# Antibody Fv substitutions against ribonuclease P protein component 4

The target is ribonuclease P protein component 4 from the Asgard group.

Target sequence: MPNNERSPQRTRKRKNRKHRFQVLSQEDYEAQIVSLLKKADEIISKDMDKAQQFAKQARKIQMKTRIKFPPEWKKRFCKHCRTFLYPGINCRVRLSSTNRVIAIKCNHCNKYTRIPYYRSKEAKNELQY

Starting Fv, numbered sequentially along each chain: VH: QVQLQESGPGLVKPSETLSLTCTVSGFPVSKSYWHWVRQAPGKGLEWLGVIDTKGRTEYNTPFTSRLTISVDTSKNQFSLKLSSVTAADTAVYYCARLSTGNGTHWGQGTLVTVSS VL: EIVLTQSPDFQSVTPKEKVTITCRASQSVLQVLHWYQQKPDQSPKLLIKHAEILASGIPSRFSGSGSGTDFTLTINSLEAEDAATYYCQQSYDSPLTFGQGTKLEIK

Backbone model:
Amino acid sequence: MPNNERSPQRTRKRKNRKHRFQVLSQEDYEAQIVSLLKKADEIISKDMDKAQQFAKQARKIQMKTRIKFPPEWKKRFCKHCRTFLYPGINCRVRLSSTNRVIAIKCNHCNKYTRIPYYRSKEAKNELQY
Amino acid sequence: QVQLQESGPGLVKPSETLSLTCTVSGFPVSKSYWHWVRQAPGKGLEWLGVIDTKGRTEYNTPFTSRLTISVDTSKNQFSLKLSSVTAADTAVYYCARLSTGNGTHWGQGTLVTVSS
Amino acid sequence: EIVLTQSPDFQSVTPKEKVTITCRASQSVLQVLHWYQQKPDQSPKLLIKHAEILASGIPSRFSGSGSGTDFTLTINSLEAEDAATYYCQQSYDSPLTFGQGTKLEIK
Repeated sequence: MPNNERSPQRTRKRKNRKHRFQVLSQEDYEAQIVSLLKKADEIISKDMDKAQQFAKQARKIQMKTRIKFPPEWKKRFCKHCRTFLYPGINCRVRLSSTNRVIAIKCNHCNKYTRIPYYRSKEAKNELQY
Repeated sequence: QVQLQESGPGLVKPSETLSLTCTVSGFPVSKSYWHWVRQAPGKGLEWLGVIDTKGRTEYNTPFTSRLTISVDTSKNQFSLKLSSVTAADTAVYYCARLSTGNGTHWGQGTLVTVSS
Repeated sequence: EIVLTQSPDFQSVTPKEKVTITCRASQSVLQVLHWYQQKPDQSPKLLIKHAEILASGIPSRFSGSGSGTDFTLTINSLEAEDAATYYCQQSYDSPLTFGQGTKLEIK
């Protein structure tokens, strides 16, 4: 779309391509993403660098295909530095009853992500790593 | 199980249209990506094109002016039409589902010969 | 278009030996590369998906490795039934492309 007069240059930082046809379906790319994340999860205690490589490849595929990242895996990435997280290995998870949040500290960048909790059963299960 | 079966004439005259149909069993044709791939005698595999779940198509560059892929949901089939054929279009034609998440499936292939 | 170049084009191999086939992509395909086996007069059969994951029902003597542009298919102990043509294939970007094939024969 060659109209760059109005605000295209301000919005051209993400060129809106009408179509980038993918040769496989979104379900196929999602399966590949999940496969890579499961590999990362299985090996992270033995080889952190390889685990991060698998997780990075999964994110690259998601960015290329623009599929929604699988929701159950979203919280496994630090929102600040994008490191793949495994509680007890490269992040700490604490319950802050004072603030009613689950605090997740990324050991790579030392920043916190805070998740509010309600109906404590689900929050308790996430803290029992 | 998903099964694919090609059907159509095995002999086509030069300049005419090659027309093939793939019948899909065990999966709705509207719910997957479907591919056509061909292989000239003694040669390698050549991807022709794909049709997605919304009926959108993508064709390999040499075929963009001659190739049409379409879907018939009522018969659970998808089809290939290749116009203006020459002897160079003689090949085994495969229909395929190239899903690595849900499974990869190929038809048995059908030889189409372009000859007078 | 991503060109896949296989090596070798042809190899004559003694049973029980280890066979290595390579596939080089003209640009990165991450791990969206697959390996197929095709025997004479048969449809291609998926061996390895996503560079290194063994497809269902494929014997464990087959393995794959690689990422980016350089990929390898390995047959650790060749059986007579492995005589076939092998293709790598990428589905990272359109158009979908195949390598030119590697034909394995039994000595």

Every structure and binding outcome described here comes from computational prediction, not from measurement.

## VH S99N

VH Ser99, in CDR-H3, forms a hydrogen bond with target Asp28. What happens when asparagine takes its place?

Result: The substitution is predicted to impair binding, so the starting design remains the running best. The candidate cannot be placed reliably on the target. Asparagine can also donate hydrogen bonds, but it may be too long for this spot.

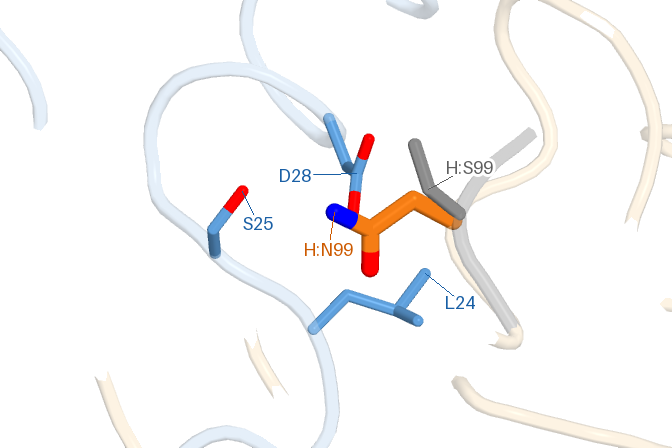
VH S99N laid onto the earlier design's pose, with the old side chain gray, the new one orange and target Leu24, Ser25 and Asp28 blue. Only one of the repeated predictions is pictured each time, with dashes for its possible hydrogen bonds; only those that persist from model to model count as bonds in the text.

## VL Y92D

VL Tyr92, in CDR-L3, rests against target Lys64 and hydrogen-bonds to it through the binder's backbone. How does aspartate compare?

Result: Predicted binding is about the same, and tyrosine stays. Asp92 keeps the backbone bond and forms a salt bridge with target Lys64, while VL Ile53 moves from target Lys39 to Ser35. The charge pair may simply make up for the lost ring contact.

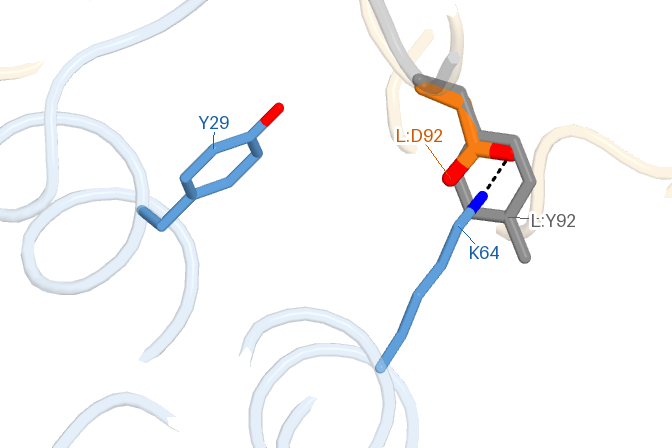
VL Y92D with target Tyr29 and Lys64.

## VL V32H

VL Val32, in CDR-L1, lies against target Gln32. What does histidine do here?

Result: This candidate is expected to be a weaker binder and is set aside. Its placement is too uncertain to show new contacts, but the imidazole ring may need more room than the compact valine.

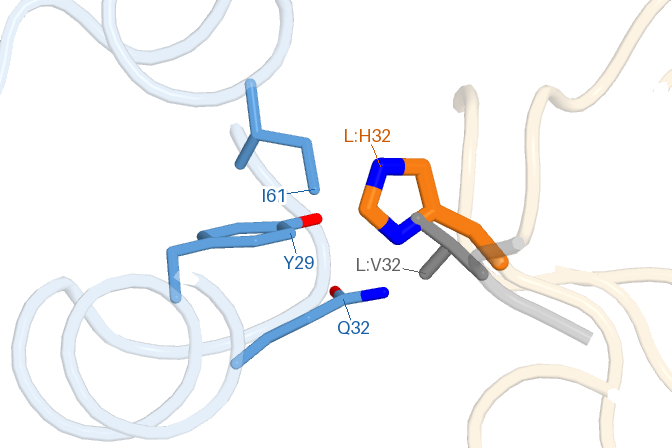
VL V32H laid onto the earlier design's pose, with target Tyr29, Gln32 and Ile61.

## VH L98Y

VH Leu98, in CDR-H3, only grazes target Leu24. How does the design respond to tyrosine?

Result: The predicted effect is negative, and leucine is retained. No dependable binding arrangement emerges. One possibility is that the larger, rigid ring disturbs the loop right beside VH Ser99.

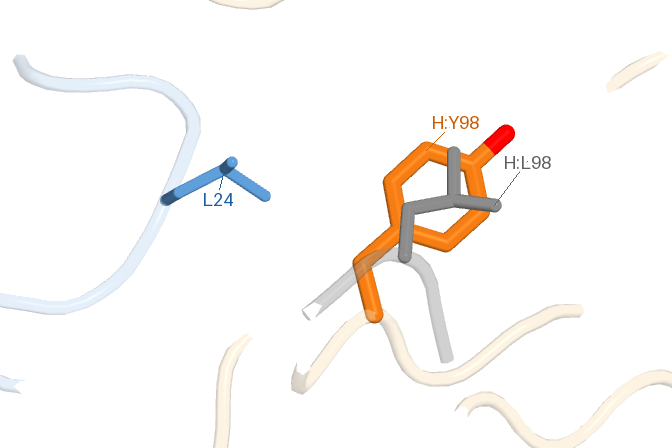
VH L98Y with target Leu24.

## VH G101A

VH Gly101, in CDR-H3, makes a backbone hydrogen bond to target Asp28. What follows from adding a methyl group?

Result: Alanine is predicted to improve binding greatly, and this candidate becomes the running best. Ala101 keeps the backbone bond and nestles against target Glu27 and Asp28, while VH Asn102 gains a hydrogen bond to that same Glu27. The methyl probably fills a small gap beside the target helix, and it may also make the loop less flexible.

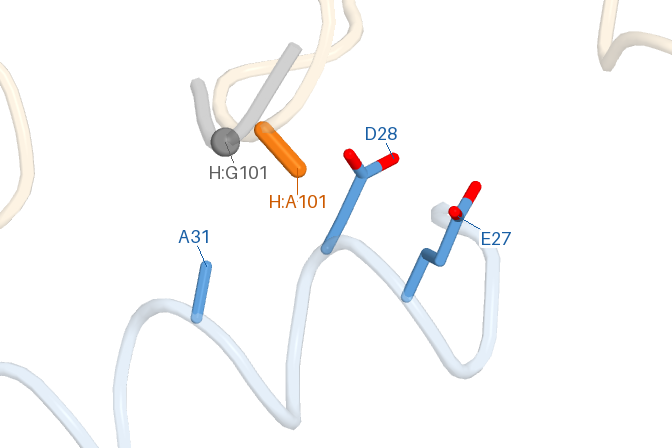
VH G101A with target Glu27, Asp28 and Ala31.

## VH D52I

VH Asp52, in CDR-H2, touches target Phe21 in the starting design but has no consistent partner in the running best. How does a hydrophobic isoleucine fare?

Result: The substitution is computed to be unfavorable and is dropped. Ile52 finds no lasting target contact either, so the contacts do not explain the decline.

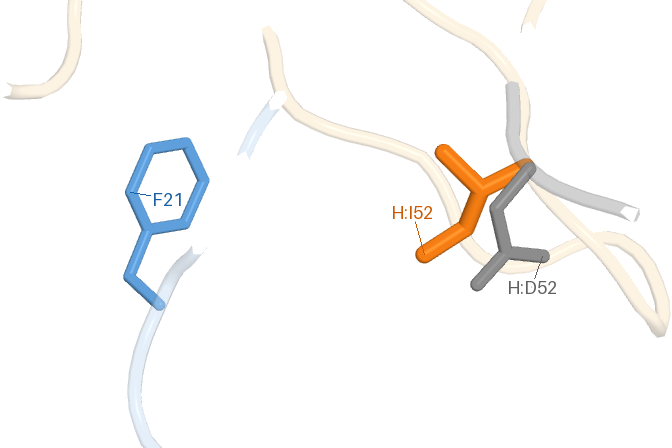
VH D52I with target Phe21.

## VL L30W

VL Leu30, in CDR-L1, sits against target Lys60 and Ile61. What is the effect of tryptophan?

Result: The candidate is expected to be a far stronger binder, and the running best now carries VH G101A and VL L30W. The Fv shifts, and Trp30 lies against target Leu36, Gln53, Phe54 and Gln57. Its broad indole plausibly suits this partly hydrophobic helical surface.

The rearrangement may also contribute. VH Tyr33 gains a hydrogen bond to the backbone of target Leu24, and VH Val50 and Glu58 meet target Val23. In exchange, hydrogen bonds from VH Asn102 to target Glu27 and from VL Ser91 to target Tyr29 disappear, as does the contact of VL Val32 with target Ile61.

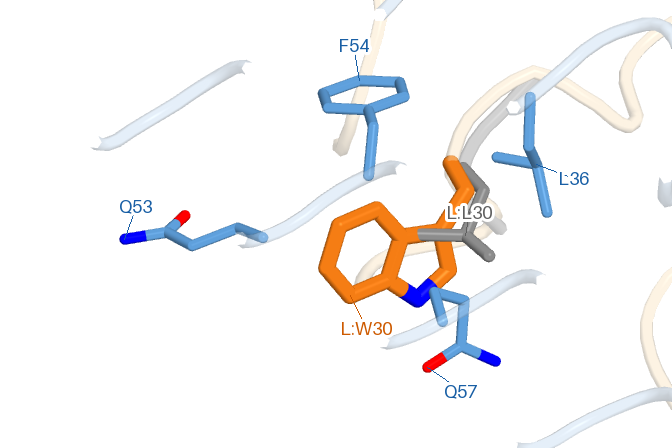
VL L30W with target Leu36, Gln53, Phe54 and Gln57, the old binder laid onto the new pose.

## VL W30T

VL Trp30 covers target Leu36, Gln53, Phe54 and Gln57. What happens with a small, branched threonine?

Result: Little change in binding is predicted, and tryptophan stays. The Fv shifts so that Thr30 meets target Gln57, Lys60 and Ile61. The VH contacts gained with tryptophan are lost, but VL Gln31 hydrogen-bonds to target Lys39 and VL Ser91 regains its bond to target Tyr29. These gains may compensate, although the contacts do not explain why threonine matches tryptophan when leucine does not.

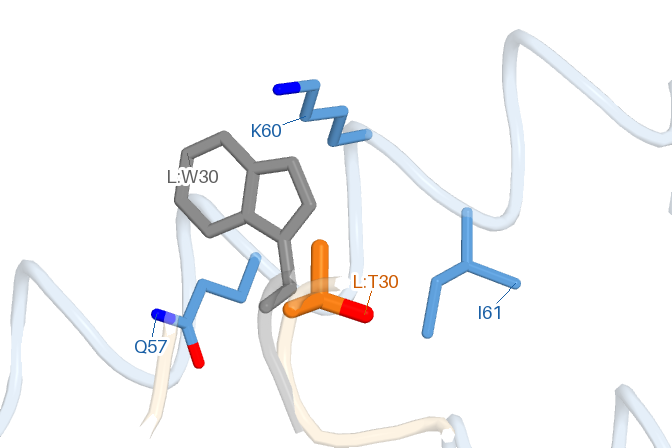
VL W30T with target Gln57, Lys60 and Ile61, the old binder laid onto the new pose.

## VH R56Q

VH Arg56, in CDR-H2, makes no regular contact with the target. Does neutral glutamine make a difference?

Result: The substitution is predicted to be harmless but offers no gain, so it is not carried forward. Gln56 touches target Phe21, a loop contact that apparently adds little.

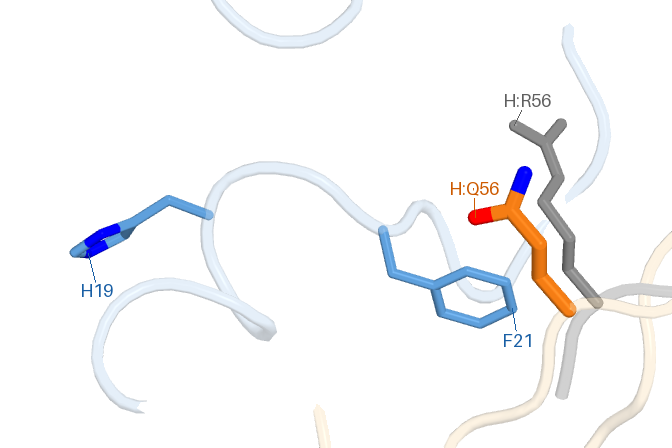
VH R56Q with target His19 and Phe21.

## VL W30D

The running best still holds VL Trp30 against target Leu36, Gln53, Phe54 and Gln57. How does a negatively charged aspartate compare?

Result: Aspartate is predicted to impair binding severely and is not kept. The Fv moves, bringing Asp30 against target Gln57, Lys60 and Ile61. Among other changes, VH Tyr33 loses its bond to target Leu24 and VL Ser67 gains one to target Gln57. Threonine touches the same target residues without a penalty, so the cost may lie in stripping water from a carboxylate that forms no salt bridge.

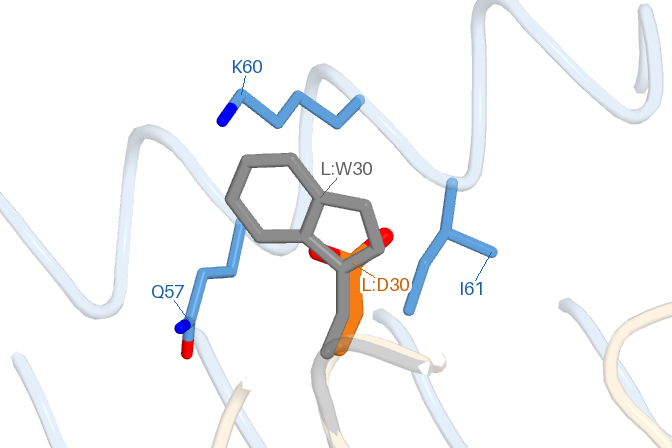
VL W30D with target Gln57, Lys60 and Ile61, the old binder laid onto the new pose.

## VL W30G

Glycine removes the VL Trp30 side chain that meets target Leu36, Gln53, Phe54 and Gln57. How does the interface respond?

Result: The predicted effect is strongly negative, leaving the running best unchanged. Gly30 makes only a backbone hydrogen bond to target Gln57. VL Tyr92 and Asp93 pick up target Lys64, but hydrogen bonds to target Leu24, Gln32 and Lys50 are lost. This position seems to need some side-chain packing, which even threonine supplies.

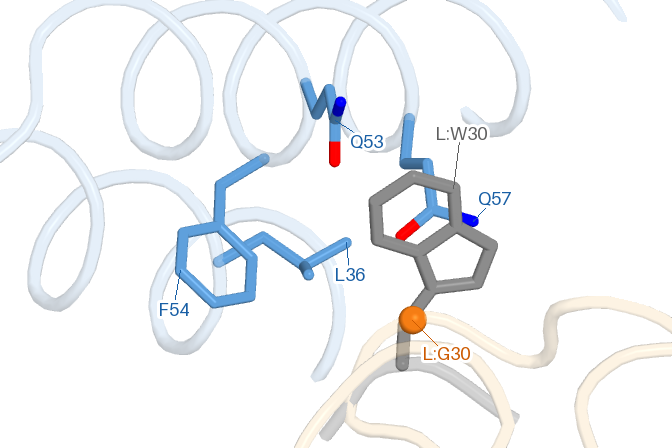
VL W30G with target Leu36, Gln53, Phe54 and Gln57.

## VH S99A

VH Ser99 still hydrogen-bonds to target Asp28. What happens when its hydroxyl is removed?

Result: A much weaker binder is expected, and serine stays. The candidate has no trustworthy placement on the target. Since both alanine and asparagine fall short, target Asp28 probably favors a hydrogen-bond donor with the short reach of serine.

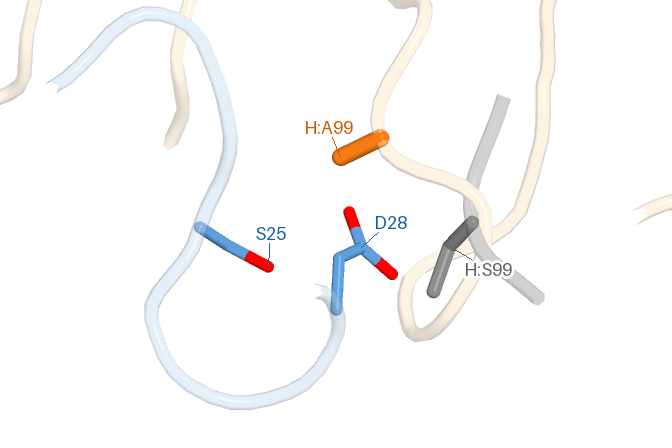
VH S99A with target Ser25 and Asp28.

## VL V32N

VL Val32 remains in contact with target Gln32. What does a polar asparagine do there?

Result: The predicted effect is neutral, and valine is retained. Asn32 also lies against target Gln32. VL Gln31 trades target Leu36 for Ser35, VL Tyr92 loses a hydrogen bond to target Gln57, and VL Ser94 leaves target Val23. Taken with the histidine candidate, this suggests that size matters more than polarity here.

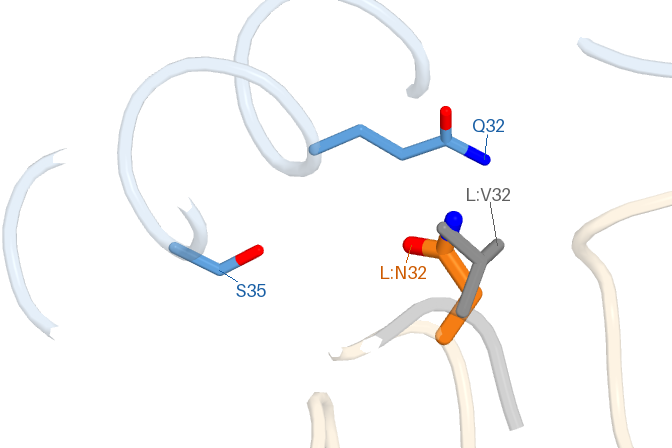
VL V32N with target Gln32 and Ser35.

## VH A101H

VH Ala101 touches target Glu27 and Asp28, with a backbone hydrogen bond to the latter. How does histidine fare in its place?

Result: Histidine is computed to be highly unfavorable, so alanine stays. His101 keeps those contacts and reaches target Ala31, but the Fv shifts. Despite new hydrogen bonds to target Gln32, VH Tyr33 loses its bond to target Leu24, VH Glu58 leaves target Val23 and VL Trp30 leaves target Gln53. There appears to be room for a methyl, whereas a ring displaces the binder.

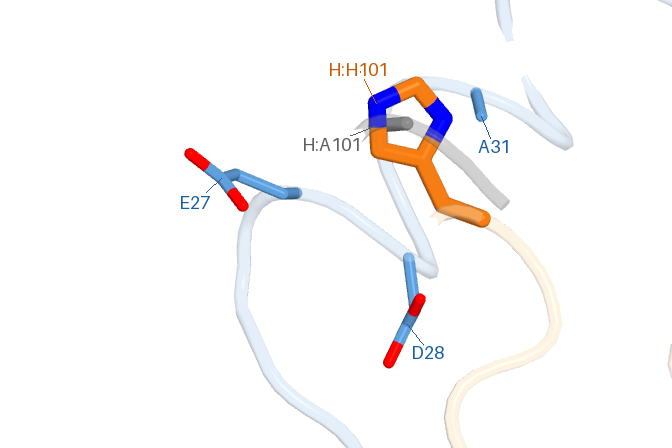
VH A101H with target Glu27, Asp28 and Ala31.

## VL E52D

VL Glu52, in CDR-L2, forms a salt bridge with target Lys39 while lying near the like-charged target Glu42. What does shortening the acid do?

Result: Binding is predicted to stay about level, and glutamate is kept. Asp52 has no persistent target contact. The lost attraction may be balanced by relief from the repulsion.

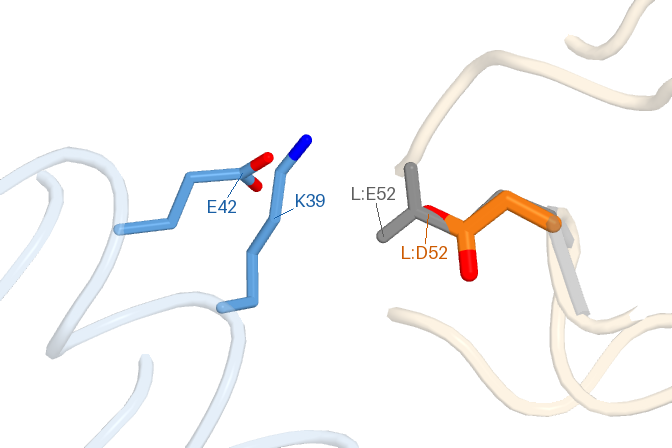
VL E52D with target Lys39 and Glu42.

## VL Q31M

VL Gln31, in CDR-L1, lies along target Leu36, Lys39 and Phe54. How does a nonpolar methionine compare?

Result: This candidate is expected to bind about as well as the running best and does not replace it. Met31 keeps those contacts and adds target Ser35, but hydrogen bonds from VL Ser67 to target Lys50 and from VL Ser91 to target Gln32 are lost. The gain and losses may cancel.

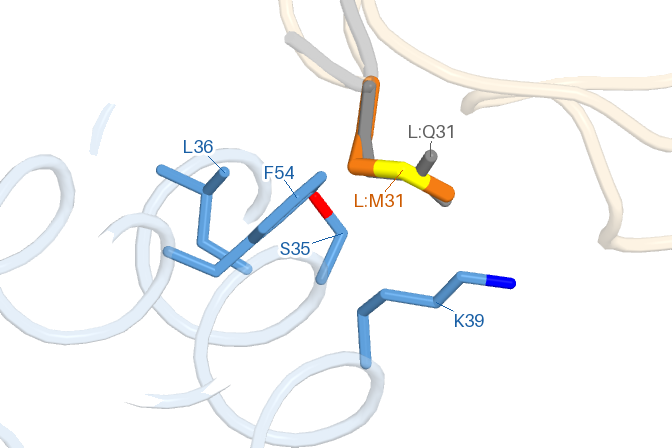
VL Q31M with target Ser35, Leu36, Lys39 and Phe54.

## VL S91T

VL Ser91, in CDR-L3, touches target Leu24 and makes a backbone hydrogen bond to target Gln32. What changes with threonine?

Result: The substitution is predicted to be helpful and joins the running best. Thr91 keeps the backbone bond but no longer touches target Leu24, while VL Gln31 gains contact with target Ser35. The branched side chain may steady the loop, though the contacts alone give no clear explanation.

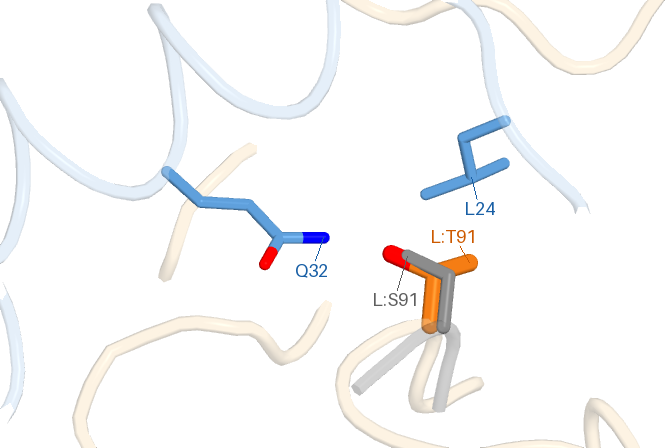
VL S91T with target Leu24 and Gln32.

## VH G101A, VL L30W and VL S91T together

The best design overall carries these three substitutions. It is predicted to bind far better than the starting design, and its interface is modelled with confidence.

Final sequence: VH: QVQLQESGPGLVKPSETLSLTCTVSGFPVSKSYWHWVRQAPGKGLEWLGVIDTKGRTEYNTPFTSRLTISVDTSKNQFSLKLSSVTAADTAVYYCARLSTANGTHWGQGTLVTVSS VL: EIVLTQSPDFQSVTPKEKVTITCRASQSVWQVLHWYQQKPDQSPKLLIKHAEILASGIPSRFSGSGSGTDFTLTINSLEAEDAATYYCQQTYDSPLTFGQGTKLEIK

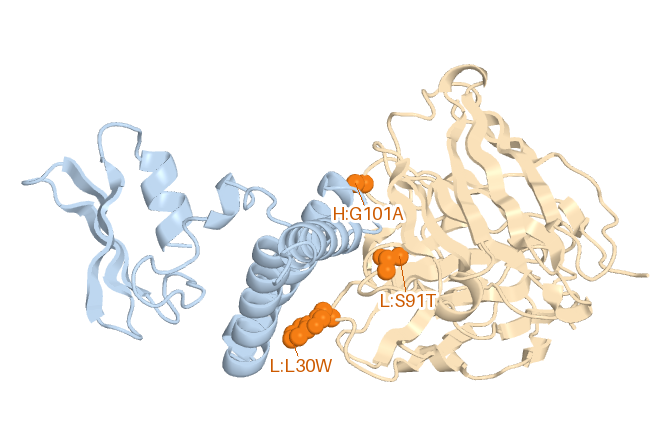
The final complex, with the target pale blue, the binder pale orange and the side chains changed by VH G101A, VL L30W and VL S91T as orange spheres.

## What the predictions favor against this target

At target Glu27 and Asp28, the predictions favor small CDR-H3 residues. VH Ser99 and the backbones of VH Thr100 and Ala101 all hydrogen-bond to target Asp28. Serine is preferred over asparagine or alanine at VH 99, and alanine over glycine or histidine at VH 101. Nearby, VH Tyr33 covers the target loop from Val23 to Ser25, with VH Trp47, Val50 and Glu58 and VL Ser94 gathered around target Val23.

Along the target helices, the predictions favor tryptophan at VL 30, against target Leu36, Gln53, Phe54 and Gln57. Threonine does about as well in a shifted pose, whereas leucine, aspartate and glycine do far worse. Around target Gln32, they favor threonine at VL 91 and a compact valine or asparagine at VL 32. Either glutamine or methionine serves at VL 31, and the substitutions tried at VL 52, VL 92 and VH 56 make little difference.

The predictions also argue against isoleucine at VH 52 and against the rings tried at VH 98, VH 101 and VL 32. A larger side chain seems worthwhile only where the rest of the interface can accommodate it.